User: The target is a DUF1273 domain-containing protein from Rikenellaceae: MRTGVLYGGEAETFGFGRTECAAFTGYRPAKFLAAFPQGDARQRVGELLRPVVAGLYDLGVRLFLSGMAEGFDLWAAAEVLALRDRGRCPDAAVAAVIPFRGQERGYAPASLDEYRFICARAVAVRVLSDRYYPECFYRRNDFLVDNASVVVGYYDGQRGGTAYTFRRAYSRGVPVVNICSGEPALFYP

The starting design is a 64-residue minibinder: MEEKLTDEEFEEHIEELREEISKIEDPEKRAKAERRLKELEKMKASFFTPKSIKIFAWVILGFL

The predicted pose of the binder on its target:
Amino acid sequence: MRTGVLYGGEAETFGFGRTECAAFTGYRPAKFLAAFPQGDARQRVGELLRPVVAGLYDLGVRLFLSGMAEGFDLWAAAEVLALRDRGRCPDAAVAAVIPFRGQERGYAPASLDEYRFICARAVAVRVLSDRYYPECFYRRNDFLVDNASVVVGYYDGQRGGTAYTFRRAYSRGVPVVNICSGEPALFYP
Amino acid sequence: MEEKLTDEEFEEHIEELREEISKIEDPEKRAKAERRLKELEKMKASFFTPKSIKIFAWVILGFL
């Protein structure tokens, strides 16, 4: 699987060193309903992400990798661009890491608009496969972890790709910052 | 050429962090940071790079 050169490699950081890269992982919209029954997850998650993105930027992070899944991934990428555009993080950049061509098929209209907005403004759009295949989401998650020095996510214990990505990052010595508690916290499995 | 911290480097970061925590005036915030430091101390130096230990410290200090 071509998911980038992991340790000792630089292939897929798009001109940034790995120590300058962060990756996002979190839920699609449906998994937020229990915690945010009023449907305000996007606003609330954005408020939590803002100081984390700004703080990581102040620590030298420049490139933020998003897997572009509906929900958290889009919200996080949008927050990076917002911080860039308002001048708080003027050198911040987004790389869209897309598991397969056509990932956005079936996204809600607002999500599709946001997906396209982000792709148009990202410094790189990397499509890992021309076609869907059963493991494509895990391979995209591998790419994120393998090219980042920190993972920022929202994980409350539900099964799925976020759980996988958190565990992979930890096993690789990549710090994982979880915002689900209402503030940034370190993940220990 | 290694990126990982040596035991000596790790202990230096721990001591620096302990000093910063002692300066926290709010007793509840200080106690929280102290508990987080105890979890960090259980980890191996070889888990960290110079960058990653700074991220851990930043979270422990609560964005101070």

How does it sit on the target?

Model: All structures and binding outcomes here are computed predictions, not assay results. The binder leans mainly on its third helix. There, Lys51 hydrogen-bonds to the backbone of target Thr19 and Leu59, and Trp58 covers target Val52, Gly55, Leu56 and Leu59. Binder Ser52, Ile55, Phe56 and Val59 rest on a largely hydrophobic surface of target Val150, Pro175, Ala185, Leu186 and Tyr188.

In the preceding binder loop, Met43 meets target Tyr188, and Phe47 meets target Tyr170 and Gly173. From the second helix, Lys32 and Arg36 form salt bridges with target Glu183.

User: Call the best design so far the parent. Tell me what the mutation F47E does to affinity for the target.

Model: It lowers predicted affinity. The ring that lies against target Tyr170 and Gly173 gives way to a charge, and no reliable pose emerges. This particular parent may depend on that packing.

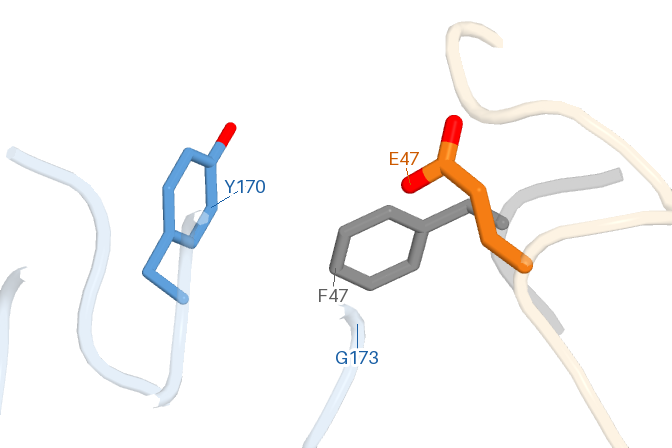
F47E is shown near target Tyr170 and Gly173, with the old side chain gray, the new one orange and target residues blue. In every panel, a dashed line is a polar contact in that particular model; some don't hold up in repeat predictions, and the text doesn't count them.

User: Does F56A leave affinity intact?

Model: Yes, predicted affinity is about the same. Binder Phe56 touches target Pro175, Leu186 and Tyr188, while alanine keeps only Leu186, so the ring seems dispensable. Ties leave the parent unchanged.

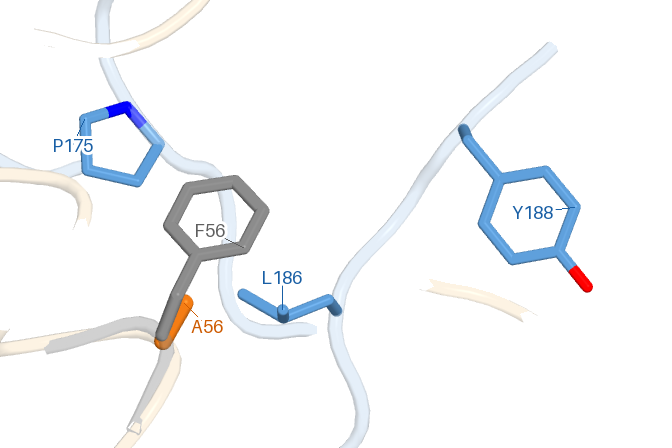
F56A is shown with target Pro175, Leu186 and Tyr188.

User: Is it correct to say that M43F outperforms the parent?

Model: No, modelled binding is on par. Phenylalanine keeps methionine's contact with target Tyr188 and adds Tyr170, but binder Ile55 loses target Pro175 and binder Phe56 loses target Tyr188. These changes may cancel out.

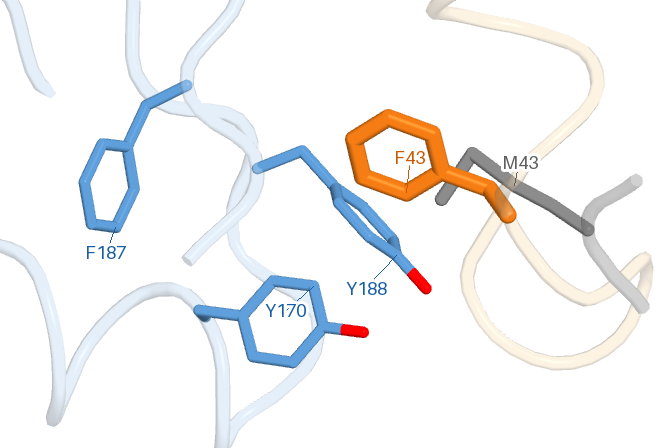
M43F is shown with target Tyr170, Phe187 and Tyr188.

User: Would you expect F47E+K51W+F56E to loosen the binder's hold?

Model: No, the predicted hold tightens greatly, and this becomes the parent. Binder Trp51 gives up lysine's hydrogen bonds but spreads over target Thr19, Leu59, Val61 and Ser149, and hydrogen-bonds to Ser149. Binder Glu56 loses target Pro175, keeps Leu186 and hydrogen-bonds to Tyr188. Binder Glu47 finds no lasting partner.

Tryptophan's broad ring and hydrogen-bond donor plausibly suit its partly polar patch, though this round isolates no mutation. F47E, harmful alone, is carried along.

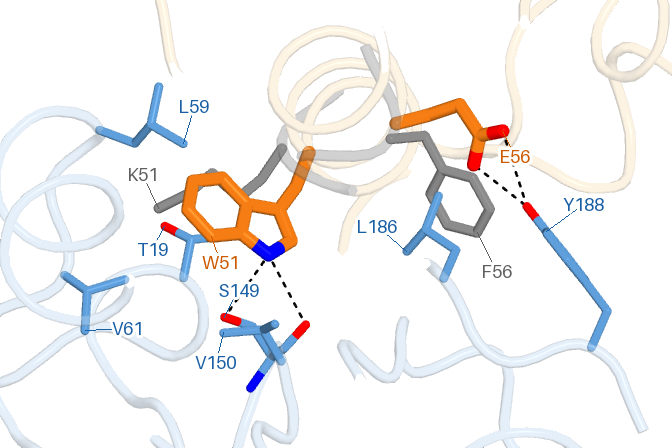
K51W+F56E is shown with target Thr19, Leu59, Val61, Ser149, Leu186 and Tyr188.

User: Tell me what W58N does to affinity.

Model: It raises predicted affinity and is kept. Asparagine retains only target Leu59 from tryptophan's patch. However, binder Leu64 now reaches target Gly55, binder Ile55 meets target Leu186, and binder Arg36 hydrogen-bonds to the backbone of target Pro184. Removing the bulky ring may let the binder settle better, although its Trp51 loses target Thr19.

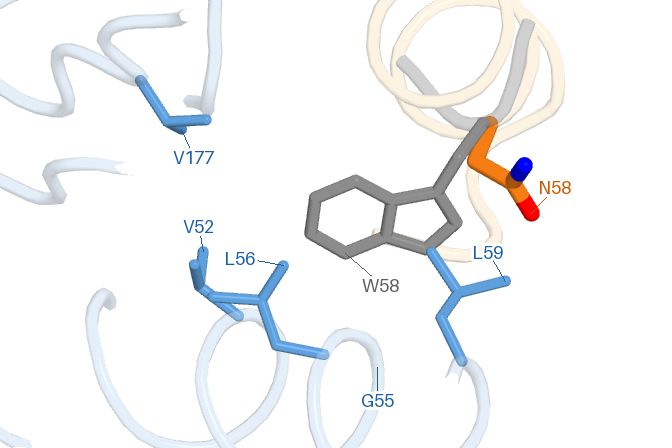
W58N is shown with target Val52, Gly55, Leu56 and Leu59.

User: Does F48H+I55A+V59I leave affinity intact?

Model: No, predicted affinity drops sharply. In the parent, Phe48 rests on target Tyr188, and Ile55 and Val59 both lean on target Leu186. The variant has no dependable pose. Lost hydrophobic packing is a plausible cause, but no single mutation can be blamed.

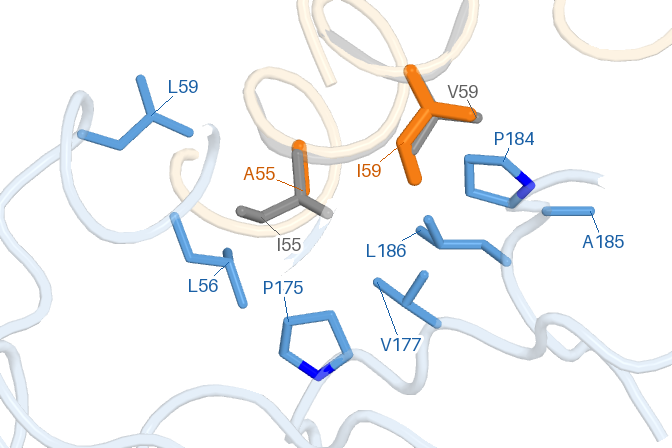
I55A+V59I is shown with the variant laid onto the parent's pose, near target Pro175, Val177 and Leu186.

User: Is it correct that E56A binds better than the parent?

Model: No, the predictions put them level. Alanine still touches target Leu186 but cannot hydrogen-bond to Tyr188. Among other shifts, binder Glu47 gains a hydrogen bond to target Tyr170. The lost bond appears replaceable, and the parent keeps Glu56.

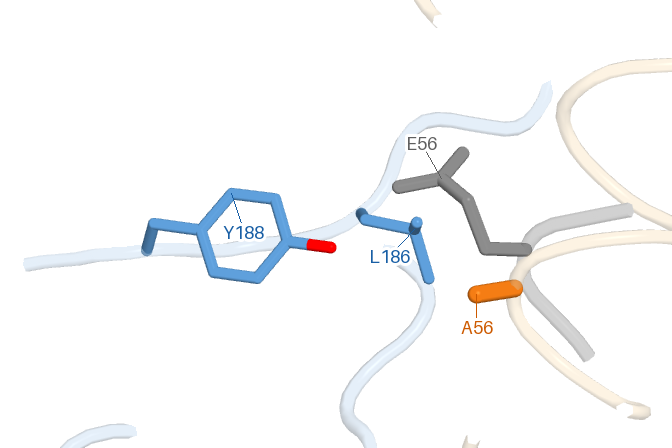
E56A is shown with target Leu186 and Tyr188.

User: Would you expect I55F to loosen the hold?

Model: Yes, the modelled hold loosens greatly. Binder Ile55 sits against target Leu186, and with phenylalanine the binder cannot be placed reliably. Both side chains are hydrophobic, so the ring's size or shape is the likely problem.

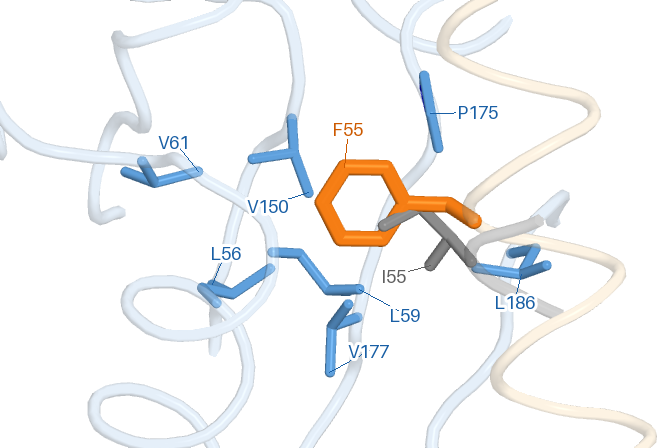
I55F is shown with target Leu59, Val150, Pro175, Val177 and Leu186.

User: Tell me what R36M does to affinity.

Model: It lowers computed affinity. Methionine lies against target Leu186, but its side chain cannot donate arginine's hydrogen bond to the backbone of target Pro184. Binder Ile55 also loses target Leu186. Packing gained here and elsewhere apparently fails to compensate.

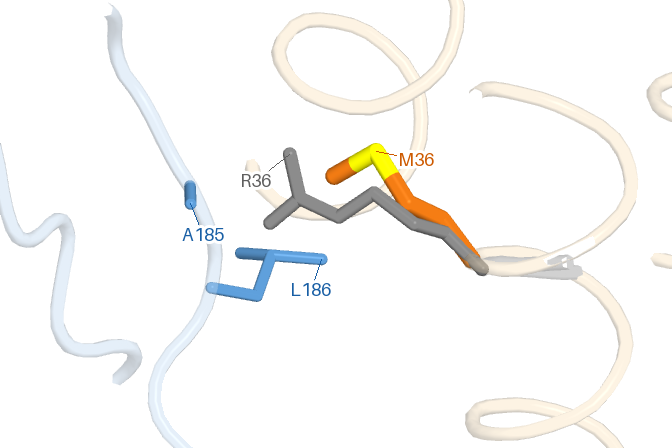
R36M is shown with the parent laid onto the new pose, near target Ala185 and Leu186.

User: Does V59I alone leave affinity intact?

Model: Predicted affinity actually increases, and the mutation joins the parent. Valine touches only target Leu186, whereas isoleucine also reaches Val177, Pro184 and Ala185, probably filling spare hydrophobic space. Binder Glu47 gains a hydrogen bond to target Tyr170, and binder Lys54 and Ile55 pick up target Leu59 and Val150, respectively. This suggests that F48H+I55A+V59I suffers from its other mutations or from the combination.

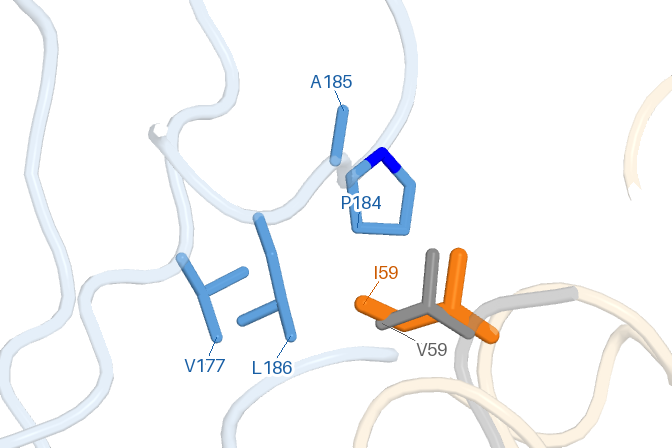
V59I is shown with target Val177, Pro184, Ala185 and Leu186.

User: Is it correct to say that W51H outperforms the parent?

Model: No, it is predicted to underperform. Histidine keeps the backbone hydrogen bond to target Ser149 and the contact with Pro175, but loses Leu59 and Val61. Binder Lys54 also leaves target Leu59. Tryptophan's hydrophobic reach therefore seems to matter beyond its hydrogen bond.

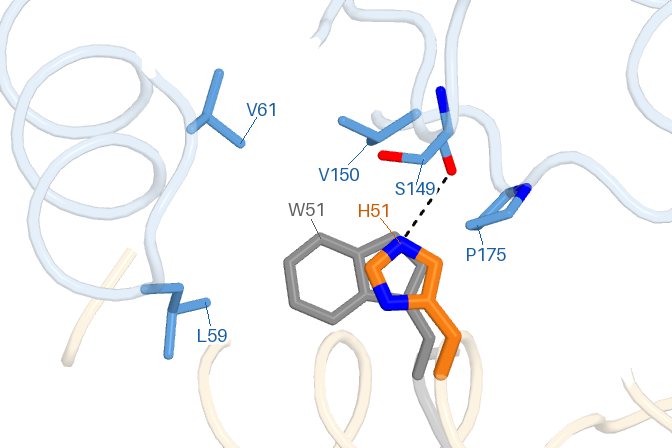
W51H is shown with target Leu59, Val61, Ser149 and Pro175.

User: Would you expect E47Q to loosen the hold?

Model: No, the predicted hold is essentially unchanged. Glutamate's hydrogen bond to target Tyr170 disappears, and glutamine only grazes target Tyr170 and Tyr188. Neither that bond nor the charge seems important.

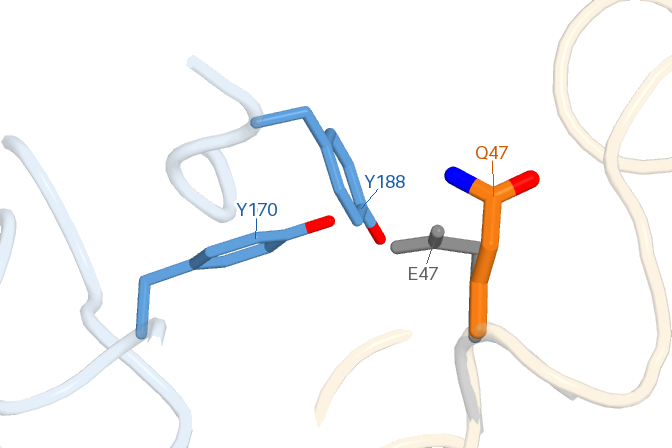
E47Q is shown with target Tyr170 and Tyr188.

User: Tell me what M1F does to affinity.

Model: It leaves predicted affinity about the same. Binder Met1 just brushes target Arg18, Arg172 and Gly173, while phenylalanine settles against target Arg18 and Ser149. Contacts from a potentially mobile chain end may be worth little.

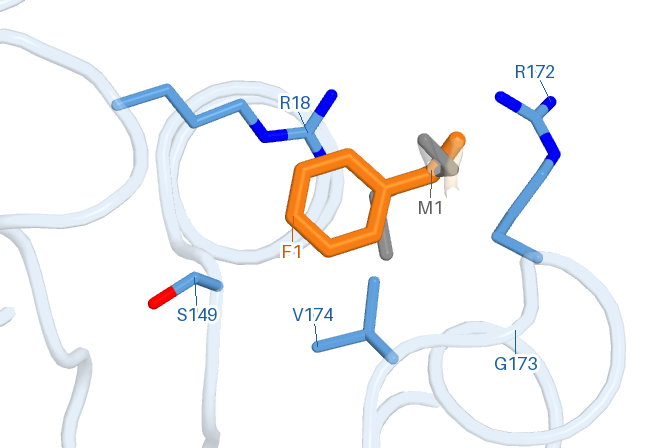
M1F is shown with target Arg18, Ser149, Arg172 and Gly173.

User: Does L64V leave affinity intact?

Model: No, computed affinity drops. Binder Leu64 covers target Gly55 and Leu56, whereas valine makes no stable contact, probably because it is too short. Binder Phe63 picks up target Gly55, but binder Ile55 loses target Leu186.

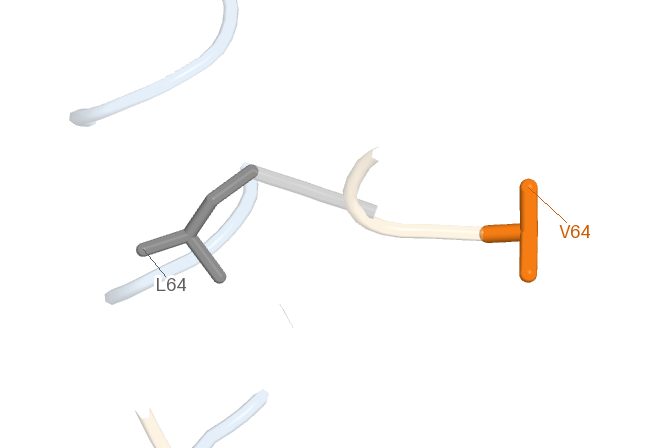
L64V is shown with the parent laid onto the new pose, with no target residue close enough to draw.

User: Is it correct that M1I+K32L+E56K binds better than the parent?

Model: No, predicted binding is far weaker. Binder Ile1 and Leu32 have no lasting contacts, and the salt bridge to target Glu183 is gone. Binder Lys56 leaves target Leu186 and Tyr188 and merely skims Pro189. The pose shifts, costing binder Arg36, Met43 and Glu47 their contacts. The missing salt bridge or the charge reversal could be responsible, but this round cannot separate the mutations.

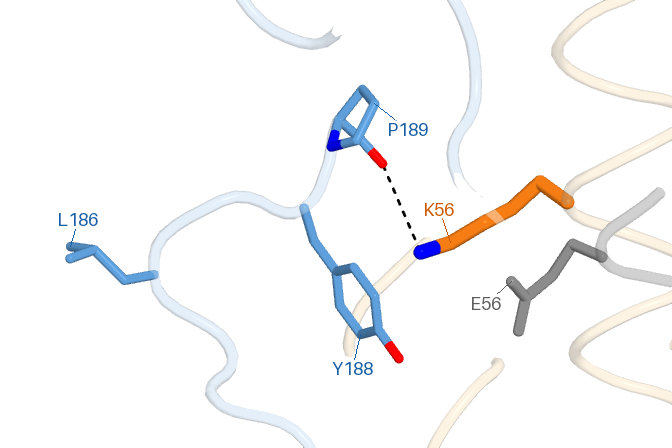
E56K is shown with target Leu186, Tyr188 and Pro189.

User: Would you expect L64F to loosen the hold?

Model: No, the modelled hold stays about the same. Phenylalanine keeps leucine's contacts with target Gly55 and Leu56 and adds Val52, Leu59 and Pro184. The contacts do not explain why this wider coverage brings no gain.

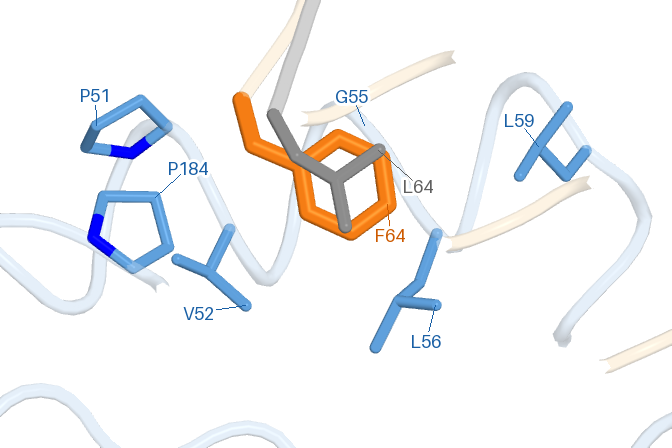
L64F is shown with target Val52, Gly55, Leu56, Leu59 and Pro184.

User: Which design comes out best overall?

Model: The one carrying F47E+K51W+F56E+W58N+V59I: MEEKLTDEEFEEHIEELREEISKIEDPEKRAKAERRLKELEKMKASEFTPWSIKIEANIILGFL

It is predicted to bind far better than the starting design, with a confidently modelled interface.

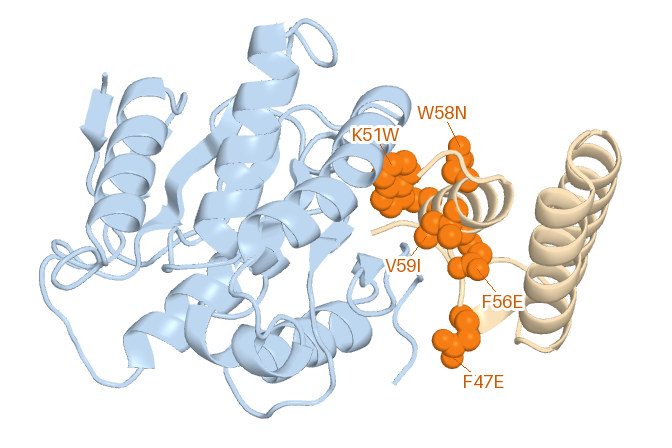
The final complex is shown with the target pale blue, the binder pale orange and side chains that differ from the start as orange spheres.

User: What does this target want from a binder?

Model: The predictions favor a helix with closely fitted hydrophobic side chains. On the binder, that means tryptophan at 51 to span target Leu59, Val61 and Ser149, isoleucine at 55 against target Val150, Pro175 and Leu186, and isoleucine at 59 against target Val177 and Pro184 through Leu186. Binder position 58 does better with compact asparagine than with tryptophan, while 64 needs the reach of leucine or phenylalanine.

They also favor binder Arg36 for bonding to the backbone of target Pro184 and, less certainly, binder Lys32 opposite target Glu183. Binder positions 1, 43 and 56 tolerate some change, and the effect at 47 appears to depend on context.

For predicted affinity, avoid histidine at binder position 51, phenylalanine at 55, methionine at 36 and valine at 64. Binder Leu32, His48, Ala55 and Lys56 are suspect too, though each appears only alongside other mutations.